Interviewer: The target is a Cupin 2 conserved barrel domain-containing protein from unclassified Chloroflexota: MPGLMKKNLDAPDETMSYPDGSRAQMLALGESFVARSTLLPGWSWDTQVRRYGGGPSCPMTHREYVVSGRIRYVFDDGSEAEAQPGDHLLIPPGHRGAVIGGEPCVLLDW

The starting nanobody, numbered sequentially along its chain, is: QVQLVESGGGLVQVGGSLRLSCVVSGSIFSFYKIGWYRQAPGKRREMVADIDRYDKITYAGSVKGRFTISRDNAKKTSYLQMNNVKPEDTGVYYCRLDTDFKYWGQGTQVTVSS

Here is the predicted structure of the unmutated complex.
């Protein structure tokens, strides 16, 4: 084998599920990772994470690509940003996401 | 389910060195931020160091230059190298994995004696 590693997000190594049915499907590939989040309308950090014992905001840096749908981020300093399909984001720690509109938001994260 | 186990604590002389380890199971370790926190008697638990999914490291000012955090993704282990320890470094050291939720280990005692 020439060292090819192949996995598919439809058969993830790990799935994180939210109470509303939203989910993140995750793969590890050697030292790297990739995830696909499918966040349903009404999903937000506050309703799906904070309410269930998570912190007031996400402490991680994310590098994301919006595949479909729209999402708003509110940051700890009070600033906000919206993202739409095709947006490529570097998101600092201290953010809270909320899906906008009636369509699911699908994100890739690596 | 996510579990974190710290080890390597104990008695160390002022100016000495100690290395703590935290082994994580039940998650894609490389995906998440891992950090070390400490709690001295009568004080709040405070951040010591963390390392994010992209290997960006943050230190508390009180330990910068003396402590080094690292991780080995293949072993799902984080290390805290403590050099030139001081009496104020005494406390219980905890590792924490930050997913959407925070998962803590049970802690390991570090006691700095003169």
């Amino acid at each position: 084998m020439p060292g090819l590693m192949k996995k598919n997000l439809d058969a993830p190594d790990e799935t994180m599920s939210y109470p509303d049915g939203s989910r993140a499907q995750m793969l590890a590939l050697g030292e790297s990772f990739v995830a696909r989040s499918t966040l349903l309308p009404g999903w937000s950090w506050d309703t799906q994470v904070r309410r269930y014992g998570g912190g007031p905001s996400c402490p991680m840096t994310h590098r994301e690509y919006v595949v479909s749908g729209r999402i708003r981020y509110v940051f700890d300093d009070g600033s906000e940003a919206e993202a739409q399909p095709g947006d490529h984001l570097l998101i600092p720690p201290g953010h809270r996401g909320a899906v906008i509109g009636g369509e699911p938001c699908v994100l890739l994260d690596w | 389910q996510v579990q974190l186990v710290e080890s390597g604590g104990g008695l160390v002389q002022v100016g000495g060195s100690l290395r703590l380890s935290c082994v994580v199971s039940g998650s894609i370790f490389s995906f998440y931020k891992i950090g070390w926190y400490r709690q001295a008697p009568g004080k709040r638990r405070e951040m010591v160091a963390d390392i994010d999914r992209y290997d960006k490291i943050t230190y508390a000012g009180s330990v910068k230059g003396r402590f080094t955090i690292s991780r080995d993704n293949a072993k799902k282990t984080s290390y805290l190298q403590m050099n030139n320890v001081k009496p104020e470094d005494t406390g219980v050291y905890y590792c924490r994995l930050d997913t959407d939720f925070k998962y803590w280990g049970q802690g390991t005692q570090v006691t700095v004696s003169s």

Designer: All structures and binding effects here come from computation rather than measurement.

Interviewer: What does Phe31Leu/Asp55Asn do, in the binder's CDR1 and CDR2?

Designer: Predicted affinity is higher, making this candidate the baseline. Leu31 keeps phenylalanine's hydrophobic contact with the target's Met26 and Phe33 but gives up Ala35. Neither side chain at binder position 55 steadily touches the target. Hydrogen bonds to the target's Pro59 and Thr61 backbone also disappear, so the contacts don't explain the gain.

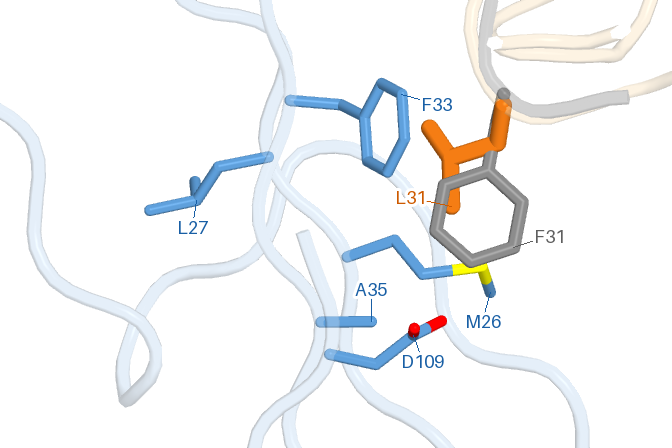
Phe31Leu near the target's Met26, Phe33 and Ala35, with the old side chain gray, the new one orange and target residues blue. Dashes in these pictures mark polar contacts in a single prediction; the text follows the consensus of the predictions, so the two can differ.

Interviewer: And Asp100Ser, in CDR3?

Designer: It is predicted to diminish binding sharply, and no reliable pose emerges. Asp100 lies against the target's Met16, Trp45 and Val49 and hydrogen-bonds to Tyr18. In this baseline, the shorter serine may be unable to hold the loop there.

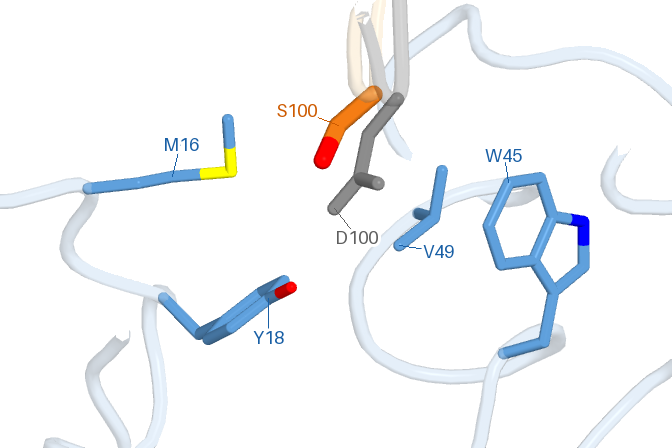
Asp100Ser, overlaid on the baseline pose, with the target's Met16, Tyr18, Trp45 and Val49.

Interviewer: What about Ser30Pro/Arg53Leu/Phe101Tyr, spanning all three CDRs?

Designer: Predicted affinity is far lower, with no trustworthy placement. Ser30 only grazes the target, and Phe101 rests on its Val49 and Tyr52. Arg53 forms a salt bridge with the target's Asp109 and a hydrogen bond with His62. Leucine can make neither, a plausible cause, though the other replacements may contribute.

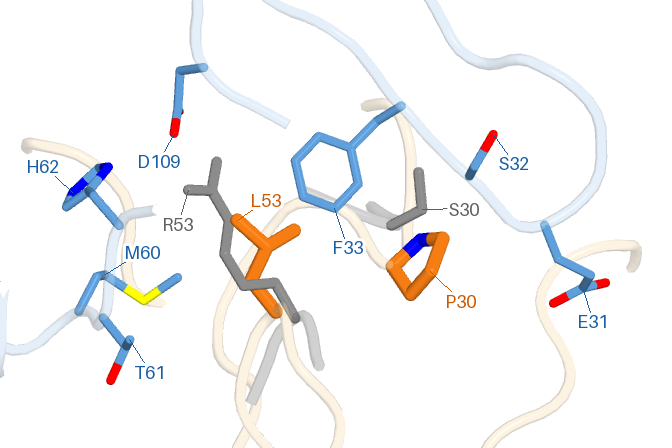
Arg53Leu and Ser30Pro, overlaid on the baseline pose, near the target's Phe33, His62 and Asp109.

Interviewer: How does Asp52Glu/Asp100Ser fare?

Designer: Again predicted affinity is much lower and the pose uncertain. Asp52, in CDR2, just brushes the target's Thr61, and lengthening it does not make up for the serine.

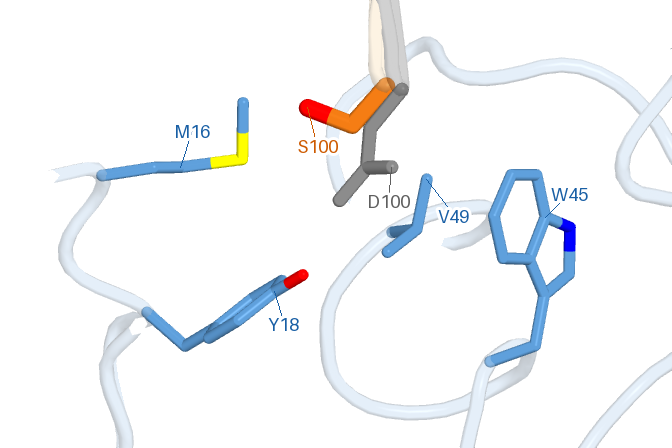
Asp100Ser, overlaid on the baseline pose, beside the target's Tyr18 and Trp45.

Interviewer: What happens with Ser30Val?

Designer: This replacement is predicted to boost binding and joins the baseline. Where serine hardly touches, valine packs against the target's Ala28 and Phe33, which likely suit its nonpolar branches. The binder's framework Asn73 also regains a hydrogen bond to the target's Glu31.

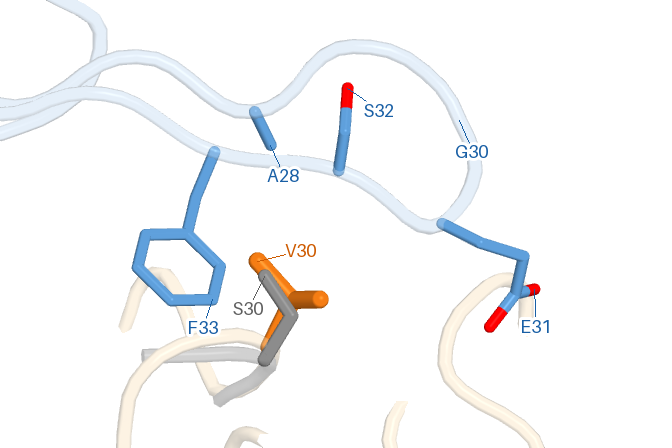
Ser30Val beside the target's Ala28, Glu31 and Phe33.

Interviewer: And Asp98Thr, in CDR3?

Designer: Predicted affinity is essentially unchanged, so the baseline stays. Aspartate skims the target's Met60, and threonine skims Pro59 and Met60. The charge seems to matter little here.

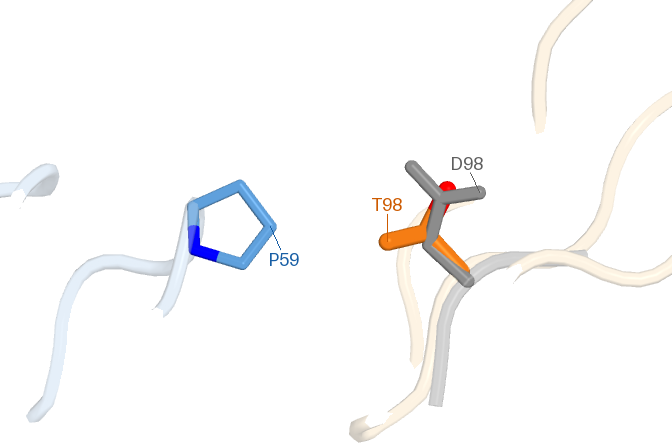
Asp98Thr near the target's Pro59.

Interviewer: What does Val30Ser/Leu31Pro do?

Designer: It is predicted to diminish binding greatly. Ser30 gives up valine's packing, and Pro31 keeps the target's Phe33 but loses Met26. The binder's Tyr32 also loses its hydrogen bond to the target's Glu14, although binder Ser27 gains one. Proline may constrain the loop unfavorably.

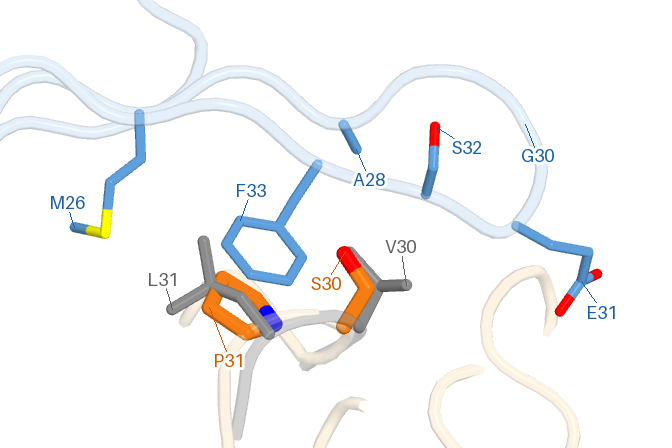
Val30Ser and Leu31Pro with the target's Met26, Ala28 and Phe33.

Interviewer: How about Leu31Trp/Phe101Tyr?

Designer: Predicted affinity is far lower. Trp31 reaches beyond leucine's partners to the target's Val34, Ala35, Asp109 and Trp110. Tyr101 hydrogen-bonds to the target's Gln48 backbone but leaves Gly53 and Gly54. Meanwhile, binder Val30 loses the target's Ala28, and binder Tyr54 its bond to Arg63. The added bulk may unsettle neighboring contacts.

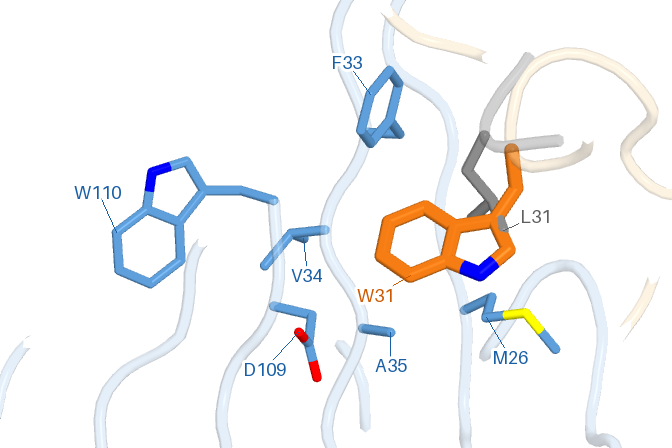
Leu31Trp among the target's Met26, Phe33, Val34, Ala35, Asp109 and Trp110.

Interviewer: And Ile28Leu/Tyr54Arg, in CDR1 and CDR2?

Designer: Predicted affinity is much lower here too. Leu28 retains the backbone hydrogen bond to the target's Glu14 but loses Leu27 and Ala28. Arg54 gives up tyrosine's packing on the target's Phe33, Thr61 and Trp110 and brings a positive charge close to Arg63, which probably repels it.

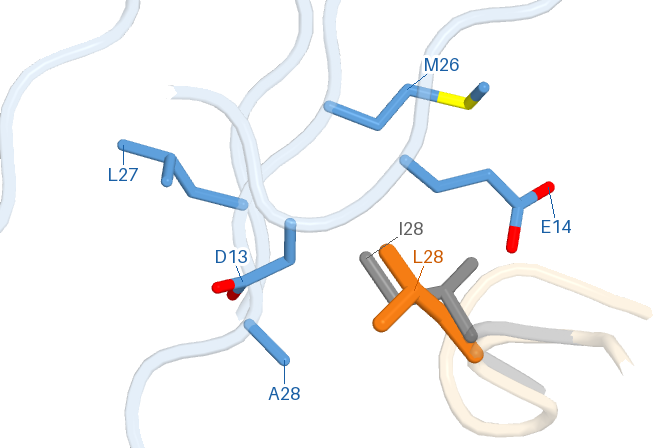
Ile28Leu with the target's Asp13, Glu14, Met26, Leu27 and Ala28.

Interviewer: What comes of Leu31Phe/Tyr32Ser?

Designer: The pair is predicted to diminish binding. Phe31 spreads onto the target's Leu27 and Ala28, which binder Ile28 vacates. Ser32 lacks tyrosine's hydrogen bond to the target's Glu14, and Ile28's backbone bond to that residue passes to binder Ser27. This rearranged CDR1 may fit less well.

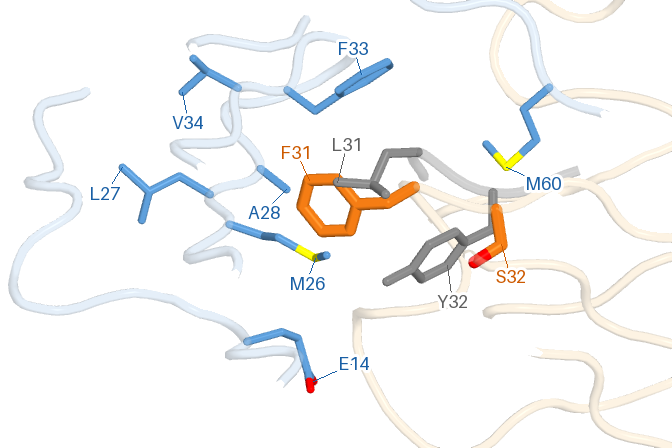
Leu31Phe and Tyr32Ser near the target's Glu14, Met26, Leu27, Ala28 and Phe33.

Interviewer: What about Val30Ser/Ile34Val?

Designer: Predicted affinity is lower. Neither side chain at binder position 34 holds a target contact, while Ser30 loses the packing on the target's Ala28 and Phe33. That agrees with the earlier gain from valine at position 30.

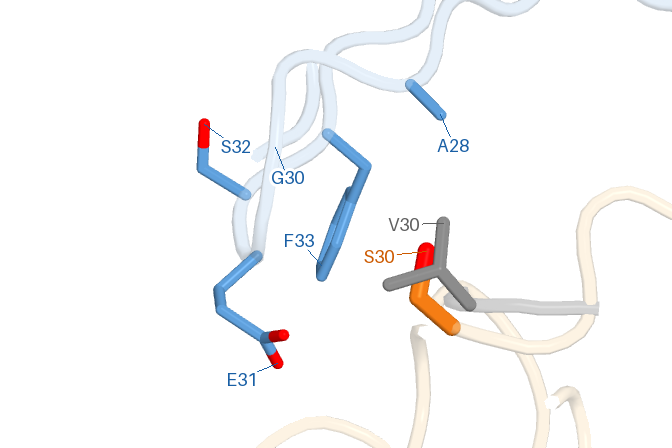
Val30Ser beside the target's Ala28 and Phe33.

Interviewer: And Tyr32Thr/Arg53Ser?

Designer: This candidate is predicted to diminish binding severely and has no dependable pose. It removes the side chains that bond to the target's Glu14, His62 and Asp109. Both substitutes are polar but presumably too short to reach.

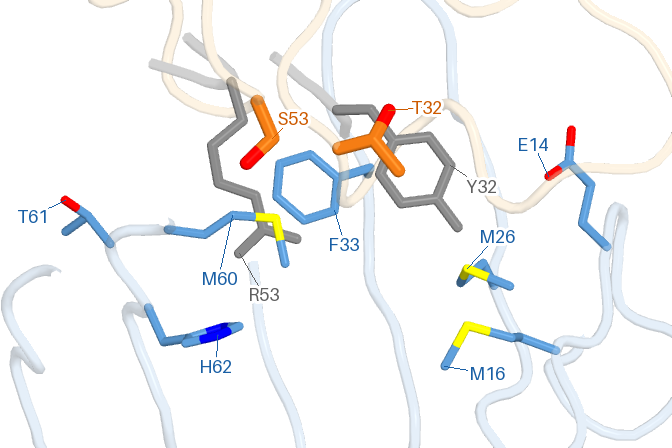
Arg53Ser and Tyr32Thr, overlaid on the baseline pose, near the target's Glu14, Phe33 and His62.

Interviewer: How does Gly26Ile/Arg53Asn/Asp100Ser do?

Designer: Its predicted affinity is far lower. In CDR1, glycine's faint touch on the target's Glu14 gives way to no stable contact. Asn53 still meets the target's Phe33 but loses His62 and Asp109. Ser100 keeps the target's Trp45 and Val49 but loses Met16 and Tyr18. Both ends of the polar bonding suffer, so the cause can't be singled out.

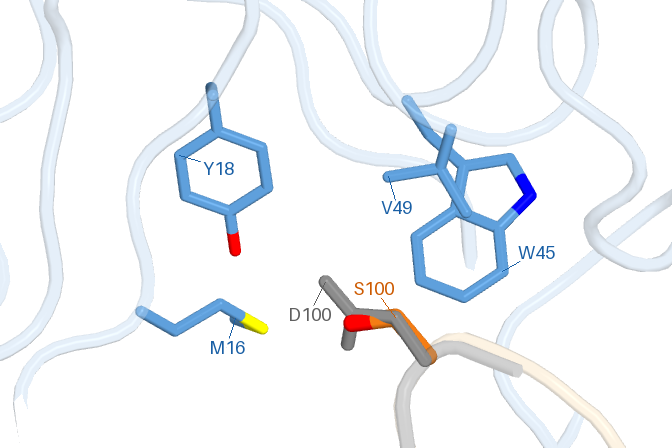
Asp100Ser with the target's Met16, Tyr18, Trp45 and Val49.

Interviewer: What does Tyr54Val do alone?

Designer: It is predicted to diminish binding heavily. Tyrosine lies against the target's Phe33, Thr61, Arg63 and Trp110, hydrogen-bonding to the backbone of the last two. Valine keeps none of this, the pose shifts, and CDR1 loses packing too. That suggests Tyr54 anchors the binder.

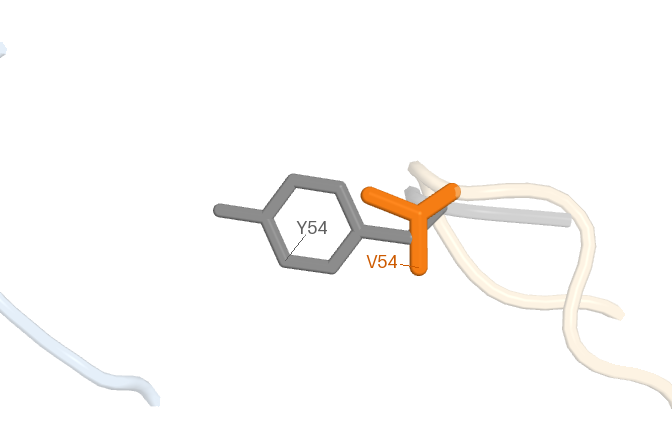
Tyr54Val, with the old binder overlaid on the new pose and no target residue near enough to draw.

Interviewer: And Leu31Phe/Phe101Tyr?

Designer: Predicted affinity is lower. Phe31 recovers the target's Ala35, but binder Val30 loses Ala28, as it does beside tryptophan. Tyr101 trades the target's Gly53 and Gly54 for Met16 and a hydrogen bond to the Gln48 backbone. These additions apparently don't offset the losses.

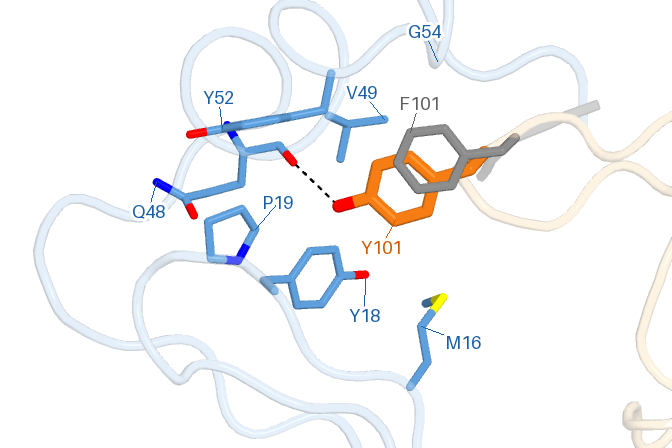
Phe101Tyr near the target's Met16, Gln48, Val49, Tyr52 and Gly54.

Interviewer: What happens with Asp98Thr/Thr99Tyr/Asp100Ser, all in CDR3?

Designer: Together they are predicted to boost binding, and all three enter the baseline. Thr98 remains peripheral. Whereas Thr99 scarcely reaches the target, Tyr99 packs against its Met16, Met26 and His62 and hydrogen-bonds to Asp109. Ser100 now keeps aspartate's contacts, including the bond to the target's Tyr18. Since serine fares poorly in earlier candidates, its new neighbors may be holding it in place.

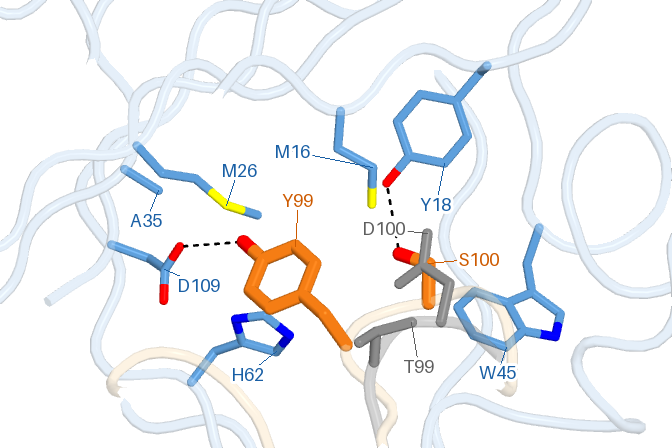
Asp100Ser and Thr99Tyr among the target's Met16, Tyr18, Met26, Trp45, His62 and Asp109.

Interviewer: And Tyr99Ser from there?

Designer: Predicted affinity is lower. Serine only brushes the target's Met16, losing the ring's packing and the bond to Asp109. The binder's Ser100 and Phe101 also stop packing against the target's Tyr18, which suggests that Tyr99 supports the surrounding loop.

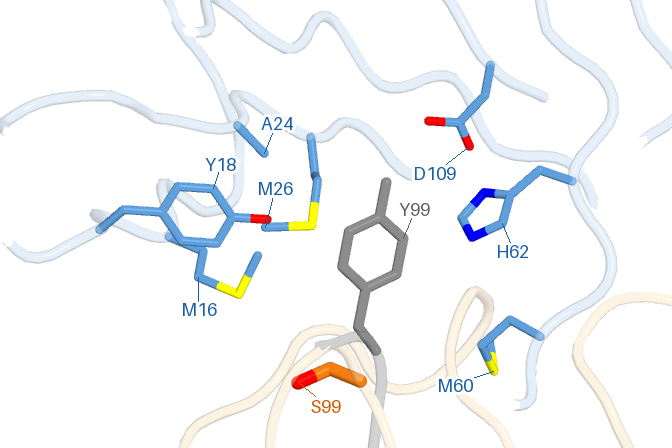
Tyr99Ser with the target's Met16, Tyr18, Met26, His62 and Asp109.

Interviewer: What about Ser27Asp/Tyr54Ala?

Designer: The pair is predicted to diminish binding drastically, leaving the pose unresolved. Ser27, in CDR1, sits at the edge of the target's Glu14, which might repel an aspartate. Alanine removes the ring and hydroxyl at binder position 54, a loss already costly with valine.

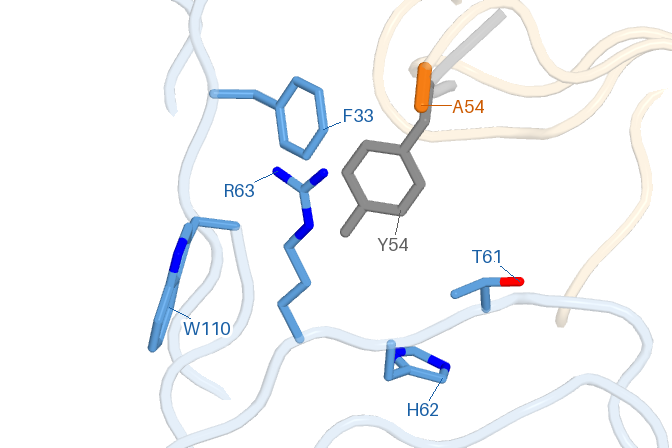
Tyr54Ala, overlaid on the baseline pose, with the target's Phe33, Thr61, Arg63 and Trp110.

Interviewer: How does Ile28Tyr/Phe101Trp fare?

Designer: Predicted affinity is lower. Tyr28 keeps the backbone bond to the target's Glu14 but loses Met26 and Leu27. Trp101 retains phenylalanine's contacts and adds the target's Pro19 and a hydrogen bond to the Ser17 backbone. The lost CDR1 packing may outweigh that, but neither replacement is isolated.

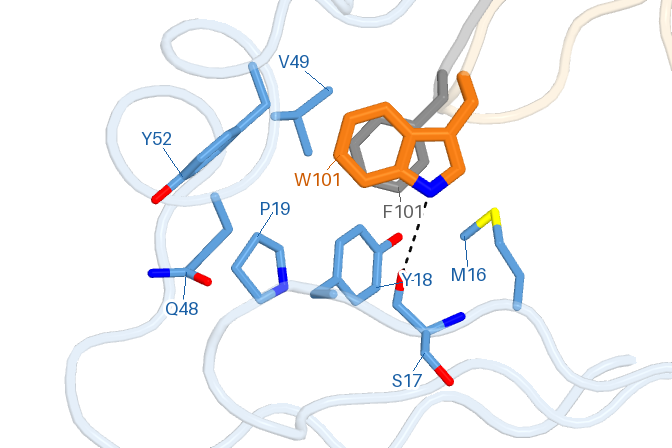
Phe101Trp near the target's Met16, Ser17, Tyr18, Pro19, Val49 and Tyr52.

Interviewer: Which design comes out best overall?

Designer: The one carrying Ser30Val/Phe31Leu/Asp55Asn/Asp98Thr/Thr99Tyr/Asp100Ser. Its predicted affinity is far higher than the starting nanobody's, and its interface is modelled with confidence.

Its sequence is: QVQLVESGGGLVQVGGSLRLSCVVSGSIFVLYKIGWYRQAPGKRREMVADIDRYNKITYAGSVKGRFTISRDNAKKTSYLQMNNVKPEDTGVYYCRLTYSFKYWGQGTQVTVSS

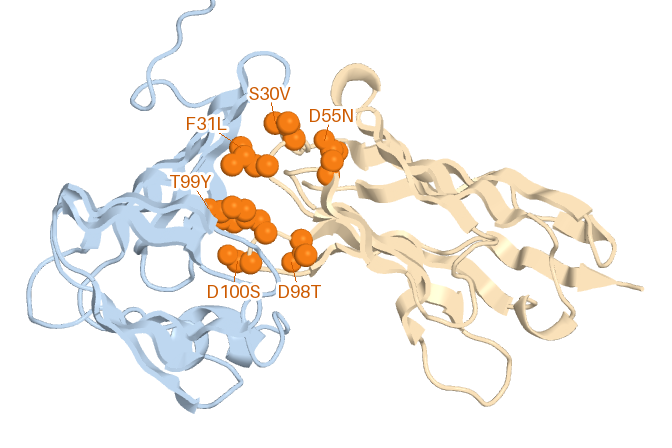
The final complex, with the target pale blue, the binder pale orange and side chains that differ from the start as orange spheres.

Interviewer: What does this target want from a binder?

Designer: In CDR1, the predictions favor aliphatic side chains, Ile28, Val30 and Leu31, over the target's hydrophobic patch of Met26, Leu27, Ala28 and Phe33, with binder Tyr32 bonding to Glu14. In CDR2, they favor Arg53, long and positive, reaching the target's His62 and Asp109, and Tyr54, whose ring and hydroxyl engage the surface around Trp110. In CDR3, they favor Tyr99, bridging the target's methionines and Asp109, a hydrogen-bonding residue at position 100 facing Tyr18, and Phe101 against Val49 and Tyr52.

They argue against shrinking binder Tyr54 or Tyr99, and against Ser100 without its supporting neighbors. On evidence from combined replacements, they also disfavor losing Arg53, placing a positive charge beside the target's Arg63, and putting proline or an aromatic ring at binder position 31. Extra contacts seem to help only when the existing anchors stay in place.